Mutating a nanobody against holo-[acyl-carrier-protein] synthase

The target was holo-[acyl-carrier-protein] synthase from Eubacteriales, the enzyme that attaches a phosphopantetheine arm to acyl carrier protein. The site consisted of a helix and the strands before and after it.

Target sequence: MYPGVDVIEIERVEQAFKRQPKLVERLFTERECKALKGKAVQSYAARFAGKEAILKTLGSELPGLSWHDIEILTNPSGEPIVYLSSRAMAKVSVRGGSQVRVSLSHNRTQAMAFAILT

Starting nanobody: QLQLVESGGGLVQPGGSLRLSCAASGFTISSYFSAWVRQPHGKGLEYIATILEDGGETYYSDSVKGRFTISRDNAKNTLYLQMNSLKPEDTAMYYCARLEYSGRIRILYKGQGTQVTVSS

Predicted starting complex, target first:
Amino acid sequence: MYPGVDVIEIERVEQAFKRQPKLVERLFTERECKALKGKAVQSYAARFAGKEAILKTLGSELPGLSWHDIEILTNPSGEPIVYLSSRAMAKVSVRGGSQVRVSLSHNRTQAMAFAILT
Amino acid sequence: QLQLVESGGGLVQPGGSLRLSCAASGFTISSYFSAWVRQPHGKGLEYIATILEDGGETYYSDSVKGRFTISRDNAKNTLYLQMNSLKPEDTAMYYCARLEYSGRIRILYKGQGTQVTVSS
Repeated sequence: MYPGVDVIEIERVEQAFKRQPKLVERLFTERECKALKGKAVQSYAARFAGKEAILKTLGSELPGLSWHDIEILTNPSGEPIVYLSSRAMAKVSVRGGSQVRVSLSHNRTQAMAFAILT
Repeated sequence: QLQLVESGGGLVQPGGSLRLSCAASGFTISSYFSAWVRQPHGKGLEYIATILEDGGETYYSDSVKGRFTISRDNAKNTLYLQMNSLKPEDTAMYYCARLEYSGRIRILYKGQGTQVTVSS
């Protein structure tokens, strides 16, 4: 079992999106972008912190993964659900795990995420 | 009727080499996420090497990295594992597997296995 945690300043995320308008599409899949459309920047920041936390569960040596290899969506009850590409799944398997789960949270200034590879 | 048949196991001295083969039938091996997994006697399965369906990228567990090489011959519909610098700890039943991911990684198909024994 391998944990990962990330905390990010919401304002930093907001400024990055202003400076690079296409950054949202680079970080998030089409499905994620659709799910995030119309939501506050806190939701985007929490998802990004989630992706960072998930990457940390895969180890410090992360050759060739992109942000689209990790997808965080929600089920109808609002729980975050992680979908991984074959490349990300390959890393999970060789670390002795079978799945990754994530929990997301934020306050006024920070977004945070915990992930567990189990 | 999908089938995976492993071969190439045997008894080898420490430091030796073996090459395992996995012949697939009933499906195209290159279209799916594939792995070599091993099971030491009385222990759980360990994923040791994987090869992706697109591009053929490979990944290894820390226990075998640098010593083992997974490869695929699409024309023969066959998966291989080249094992070098073998250690007694590599003694296990070796399986090739077709994997899937549906919320969790699962072995969808595997063969009957081939035994590798590393002993003086």

All structures and outcomes here came from computation rather than measurement. Numbering is sequential along each chain, not by an antibody scheme.

At the start, binder Phe33, Tyr47, Leu52 and Tyr59 lay along the target helix from Ser86 to Val94, and binder Glu57 formed a salt bridge with target Arg87. Binder Tyr101, Arg104 and Ile105 reached the strands. Each round mutated the template, meaning the best design so far.

Round 1 put valine in place of Glu57, arginine in place of Tyr59 and phenylalanine in place of Tyr101, which together were predicted to weaken binding greatly. No reliable pose emerged. The mutations removed the acid paired with target Arg87, put a positive charge where tyrosine had met target Lys91, and deleted the hydroxyl bonded to the backbone of target Val82. Any of these could have contributed.

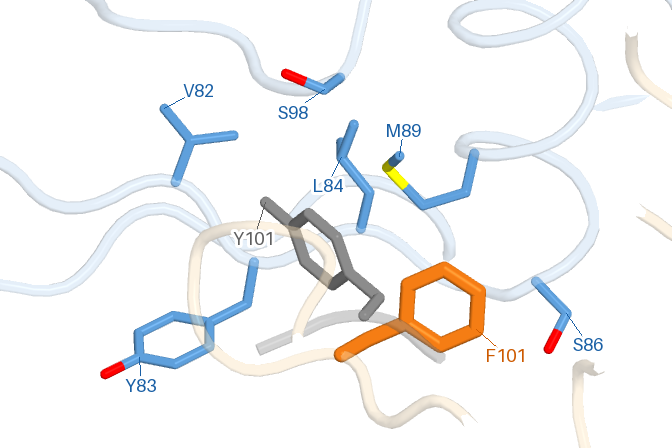
Phenylalanine (orange) in place of binder Tyr101 (gray), with target residues including Val82, Tyr83 and Met89 in blue. Here and below, any dashes link polar atoms that lie close in one sampled model; only those that persist from model to model count as bonds in the text.

In round 2, asparagine in place of Tyr59, aspartate in place of Glu100 and valine in place of Ile105 came out behind the template in predicted binding. This variant could not be placed with confidence either. Shorter side chains may have covered less of the target helix, including Ala90 and Met89, but no mutation could be singled out.

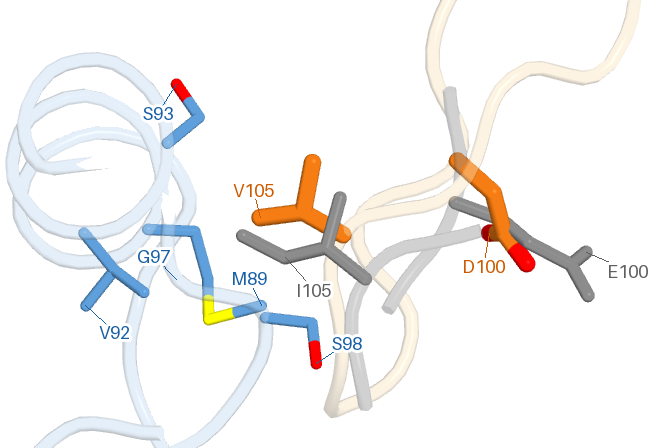
Valine in place of binder Ile105 and aspartate in place of Glu100, with target Met89, Ser93 and Ser98.

Where round 3 put leucine in place of Phe33, valine in place of Thr50 and leucine in place of Ile105, predicted affinity climbed sharply. Binder Val50 packed against target Ala90 and Val94, which threonine had only grazed. Binder Leu105 kept the backbone hydrogen bond with target Ser98, while binder Leu33 gave up the ring's contacts with target Met89 and Ala90. A better overall fit was plausible, though the credit could not be divided. All three mutations entered the template.

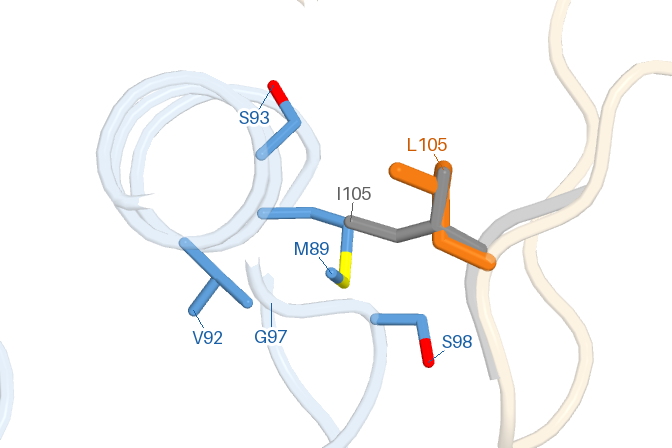
Leucine in place of binder Ile105, with target Met89, Val92, Ser93 and Ser98.

In round 4, the predicted effect of arginine in place of Leu105 was about neutral. Arginine lost the leucine's hold on target Met89, Ser93 and Ser98, but the pose shifted and binder Glu57 and Tyr59 packed against target Arg87, perhaps compensating. As after every tie or loss, the template stayed as it was.

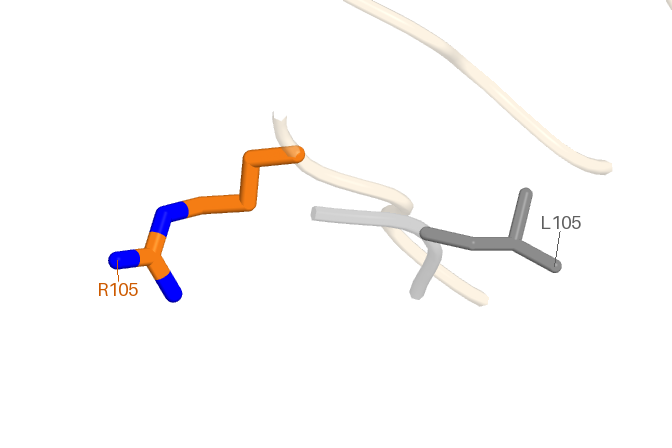
Arginine in place of binder Leu105, with the old binder laid onto the new pose.

Leucine in place of Ile29, in round 5, was predicted to leave binding essentially unchanged. Neither side chain made lasting contact with the target, so this conservative swap probably had little to act on.

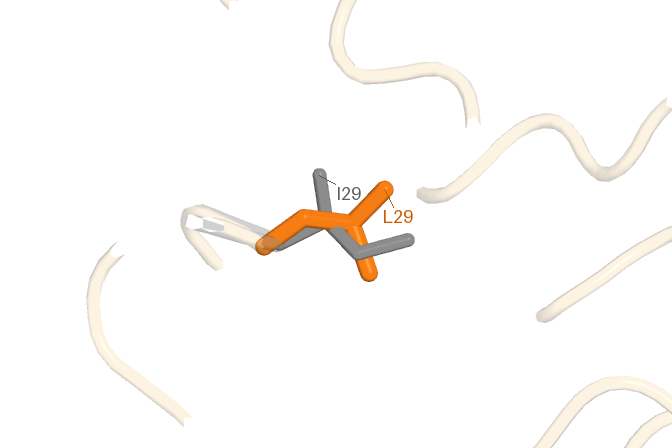
Leucine in place of binder Ile29, with no target residue near enough to draw.

In round 6, threonine in place of Val50 came out roughly level with the template in the predictions. Threonine, similar in shape but more polar, still rested on target Ala90, though no longer on Val94. This reversal suggested that valine alone did not account for the gain in round 3.

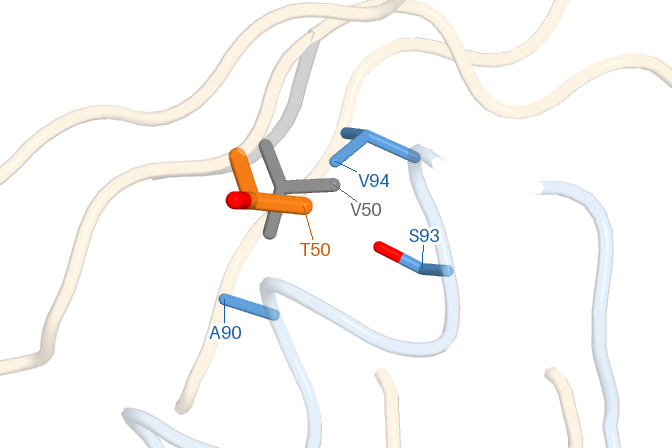
Threonine in place of binder Val50, with target Ala90, Ser93 and Val94.

Where round 7 put proline in place of Arg104, modelled affinity was broadly preserved. The hydrogen bond to target Gln99 disappeared, as did those from binder Tyr101 to the target backbone. In a shifted pose, however, proline lay against target Ile81 and Tyr83, and this nonpolar contact may have offset the losses.

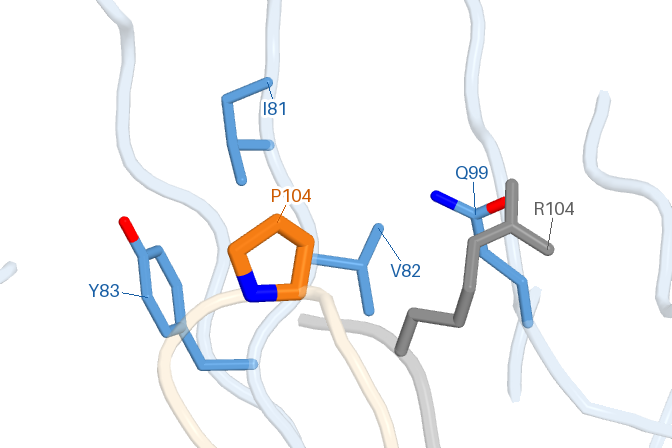
Proline in place of binder Arg104, with the old binder laid onto the new pose beside target Ile81, Tyr83 and Gln99.

The computed effect of aspartate in place of Leu33, in round 8, was negative. Both residues merely brushed target Ser86, so direct contact explained little. Elsewhere, hydrogen bonds were lost between binder Glu53 and target Ser86, and between binder Tyr101 and the backbone of target Val82. The added charge may have unsettled these partners.

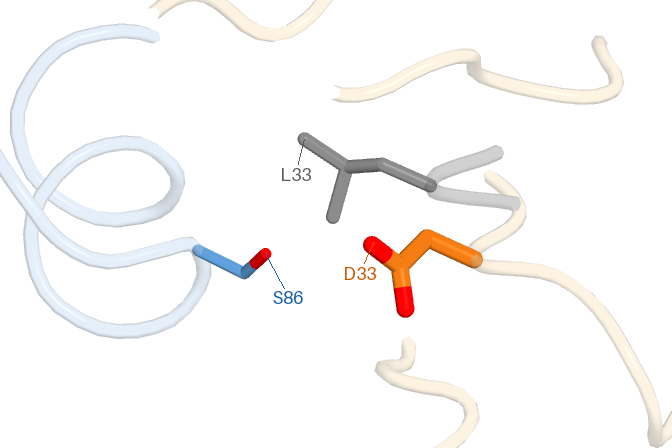
Aspartate in place of binder Leu33, with target Ser86.

In round 9, glycine in place of Leu108 was predicted to strengthen binding. Neither residue touched the target steadily, but binder Tyr59 gained packing against target Arg87, and binder Arg104 against target Gln99. Glycine allows backbone angles that other residues resist, so it may have helped the preceding loop settle. Gly108 joined the template.

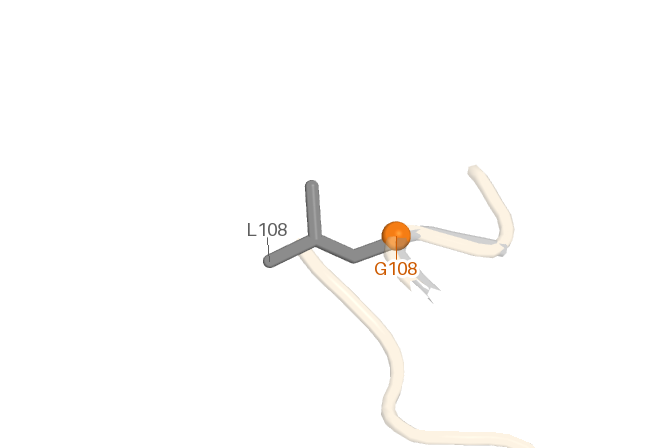
Glycine in place of binder Leu108, with no target residue near enough to draw.

Round 10 tried threonine in place of Tyr59, which came out about level with the template in predicted binding. Threonine lost contact with target Arg87 but still met Ala90, Lys91 and Val94. A small branched side chain apparently covered enough of this helix face to stand in for the ring.

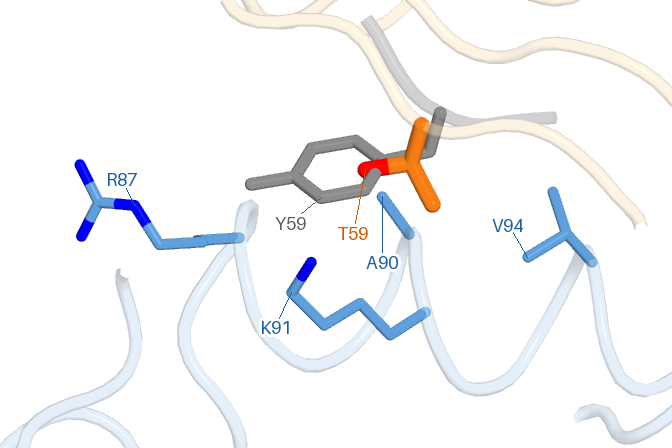
Threonine in place of binder Tyr59, with target Arg87, Ala90, Lys91 and Val94.

With serine in place of Glu53 in round 11, predicted affinity slipped. Glutamate had hydrogen-bonded to target Ser86, whereas serine found no stable partner on the target. Although serine can form hydrogen bonds, it was probably too short to span the gap.

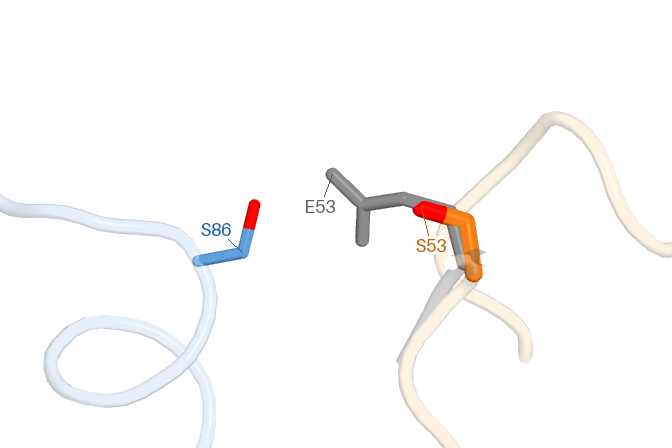
Serine in place of binder Glu53, with target Ser86.

Round 12 combined isoleucine in place of Val50, leucine in place of Tyr101 and histidine in place of Leu105, and the predicted effect was strongly negative. There was no dependable pose to inspect. Leucine could not supply the tyrosine's hydrogen bond to the backbone of target Leu84, histidine brought polarity to a position facing target Met89, and isoleucine added bulk by target Ala90. Their separate effects remained unknown.

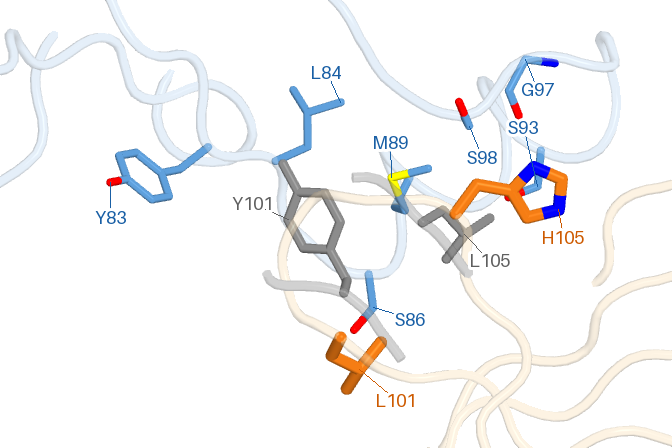
Histidine in place of binder Leu105 and leucine in place of Tyr101, with target Leu84, Met89, Ser93 and Ser98.

Asparagine in place of Arg104, in round 13, was predicted to weaken binding greatly. In this template, arginine hydrogen-bonded to target Ser98 and lay against Gln99, while asparagine hardly reached Ser98. Binder Leu52 and Glu53 also lost their contacts with target Ser86, suggesting that the shorter side chain loosened the interface more widely.

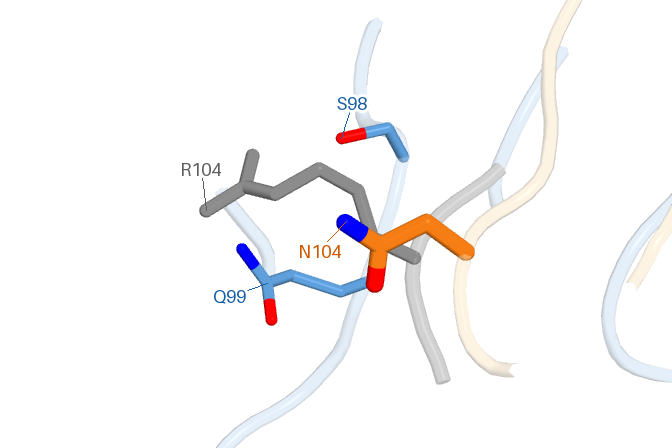
Asparagine in place of binder Arg104, with target Ser98 and Gln99.

In round 14, histidine in place of Leu52 fell behind the template in computed binding. Histidine kept the contact with target Arg87 and exchanged packing on Ser86 for a hydrogen bond. Yet the pose moved, and the bonds from binder Glu53 to target Ser86 and from binder Arg104 to target Ser98 were lost. The new bond seemingly did not repay what it displaced.

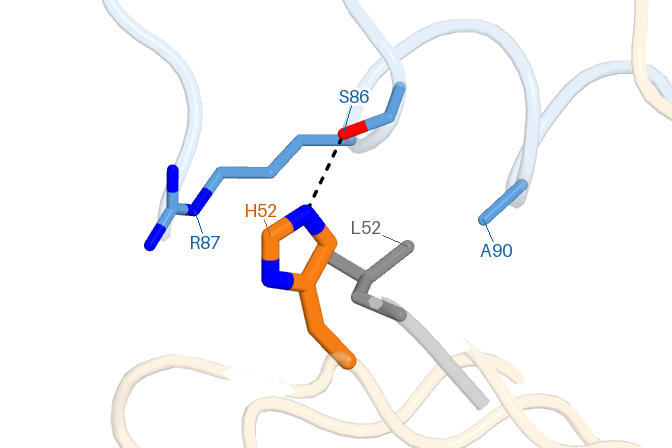
Histidine in place of binder Leu52, with target Ser86, Arg87 and Ala90.

Where round 15 put glycine in place of Arg104, modelled affinity dropped. Glycine only skimmed target Ser98 and Gln99, and binder Tyr101 lost its hold on target Leu84. Like asparagine, and unlike proline in an earlier template, glycine found no replacement surface, which may explain the different outcomes.

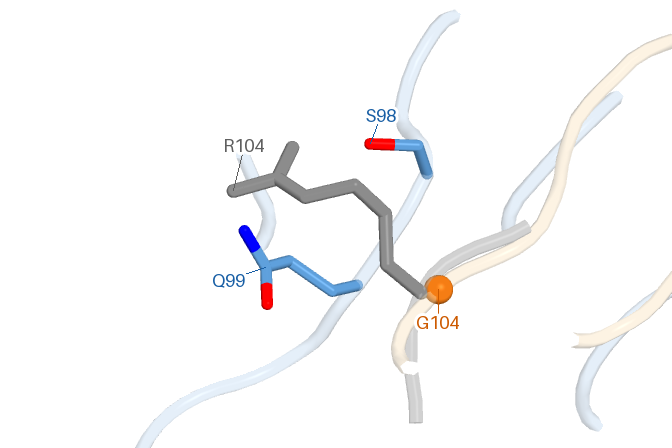
Glycine in place of binder Arg104, with target Ser98 and Gln99.

In round 16, the predicted effect of tyrosine in place of Gly103 was positive. Glycine had scarcely met target Ser98 and Gln99, whereas tyrosine packed against target Ile81 and Tyr83, the patch proline had reached in round 7. An aromatic ring plausibly suited those nonpolar and aromatic side chains. Binder Tyr101 meanwhile moved its hydrogen bond from the backbone of target Leu84 to that of Ser86, and binder Arg104 traded its bond to target Ser98 for packing. Tyr103 was kept.

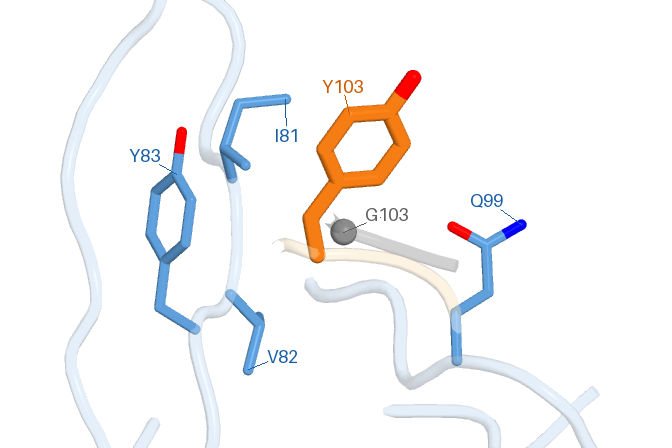
Tyrosine in place of binder Gly103, with target Ile81, Val82, Tyr83 and Gln99.

That design was the best overall, predicted to bind far better than the start and modelled with a confident interface. It carried the new residues Leu33, Val50, Tyr103, Leu105 and Gly108.

Final nanobody: QLQLVESGGGLVQPGGSLRLSCAASGFTISSYLSAWVRQPHGKGLEYIAVILEDGGETYYSDSVKGRFTISRDNAKNTLYLQMNSLKPEDTAMYYCARLEYSYRLRIGYKGQGTQVTVSS

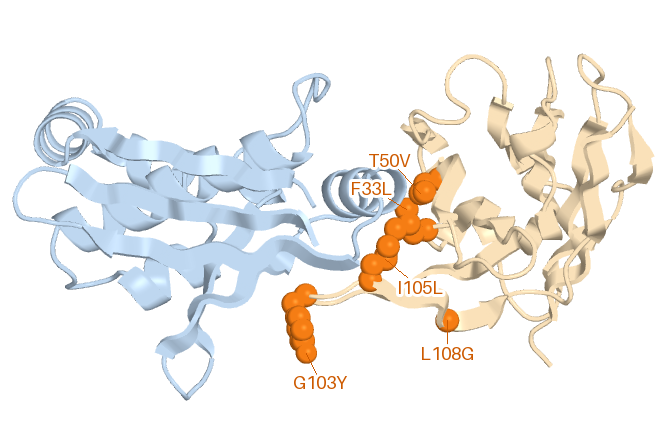
The whole final complex, with the target pale blue, the binder pale orange and side chains that differ from the start as orange spheres.

Against this target, the predictions favored covering the helix while reaching both strands. On the helix, that meant nonpolar binder Leu52 against target Ser86 and Arg87, and the long acidic binder Glu53 bonding to Ser86. Binder positions 50 and 59 covered target Ala90 and Val94, and each tolerated threonine. Binder Glu57 paired with target Arg87, and binder Tyr101 offered a hydroxyl to the target backbone, though neither was mutated alone.

On the strands, the predictions favored tyrosine at binder position 103 against target Ile81 and Tyr83, and a long arginine at binder position 104 along target Ser98 and Gln99. Binder Leu105 spanned target Met89, Ser93 and Ser98, although arginine tied with it in a shifted pose, and glycine was preferred at binder position 108, away from direct contact. The predictions disfavored aspartate at binder position 33, histidine at 52, serine at 53, and shortening position 104 without giving it another surface to rest on.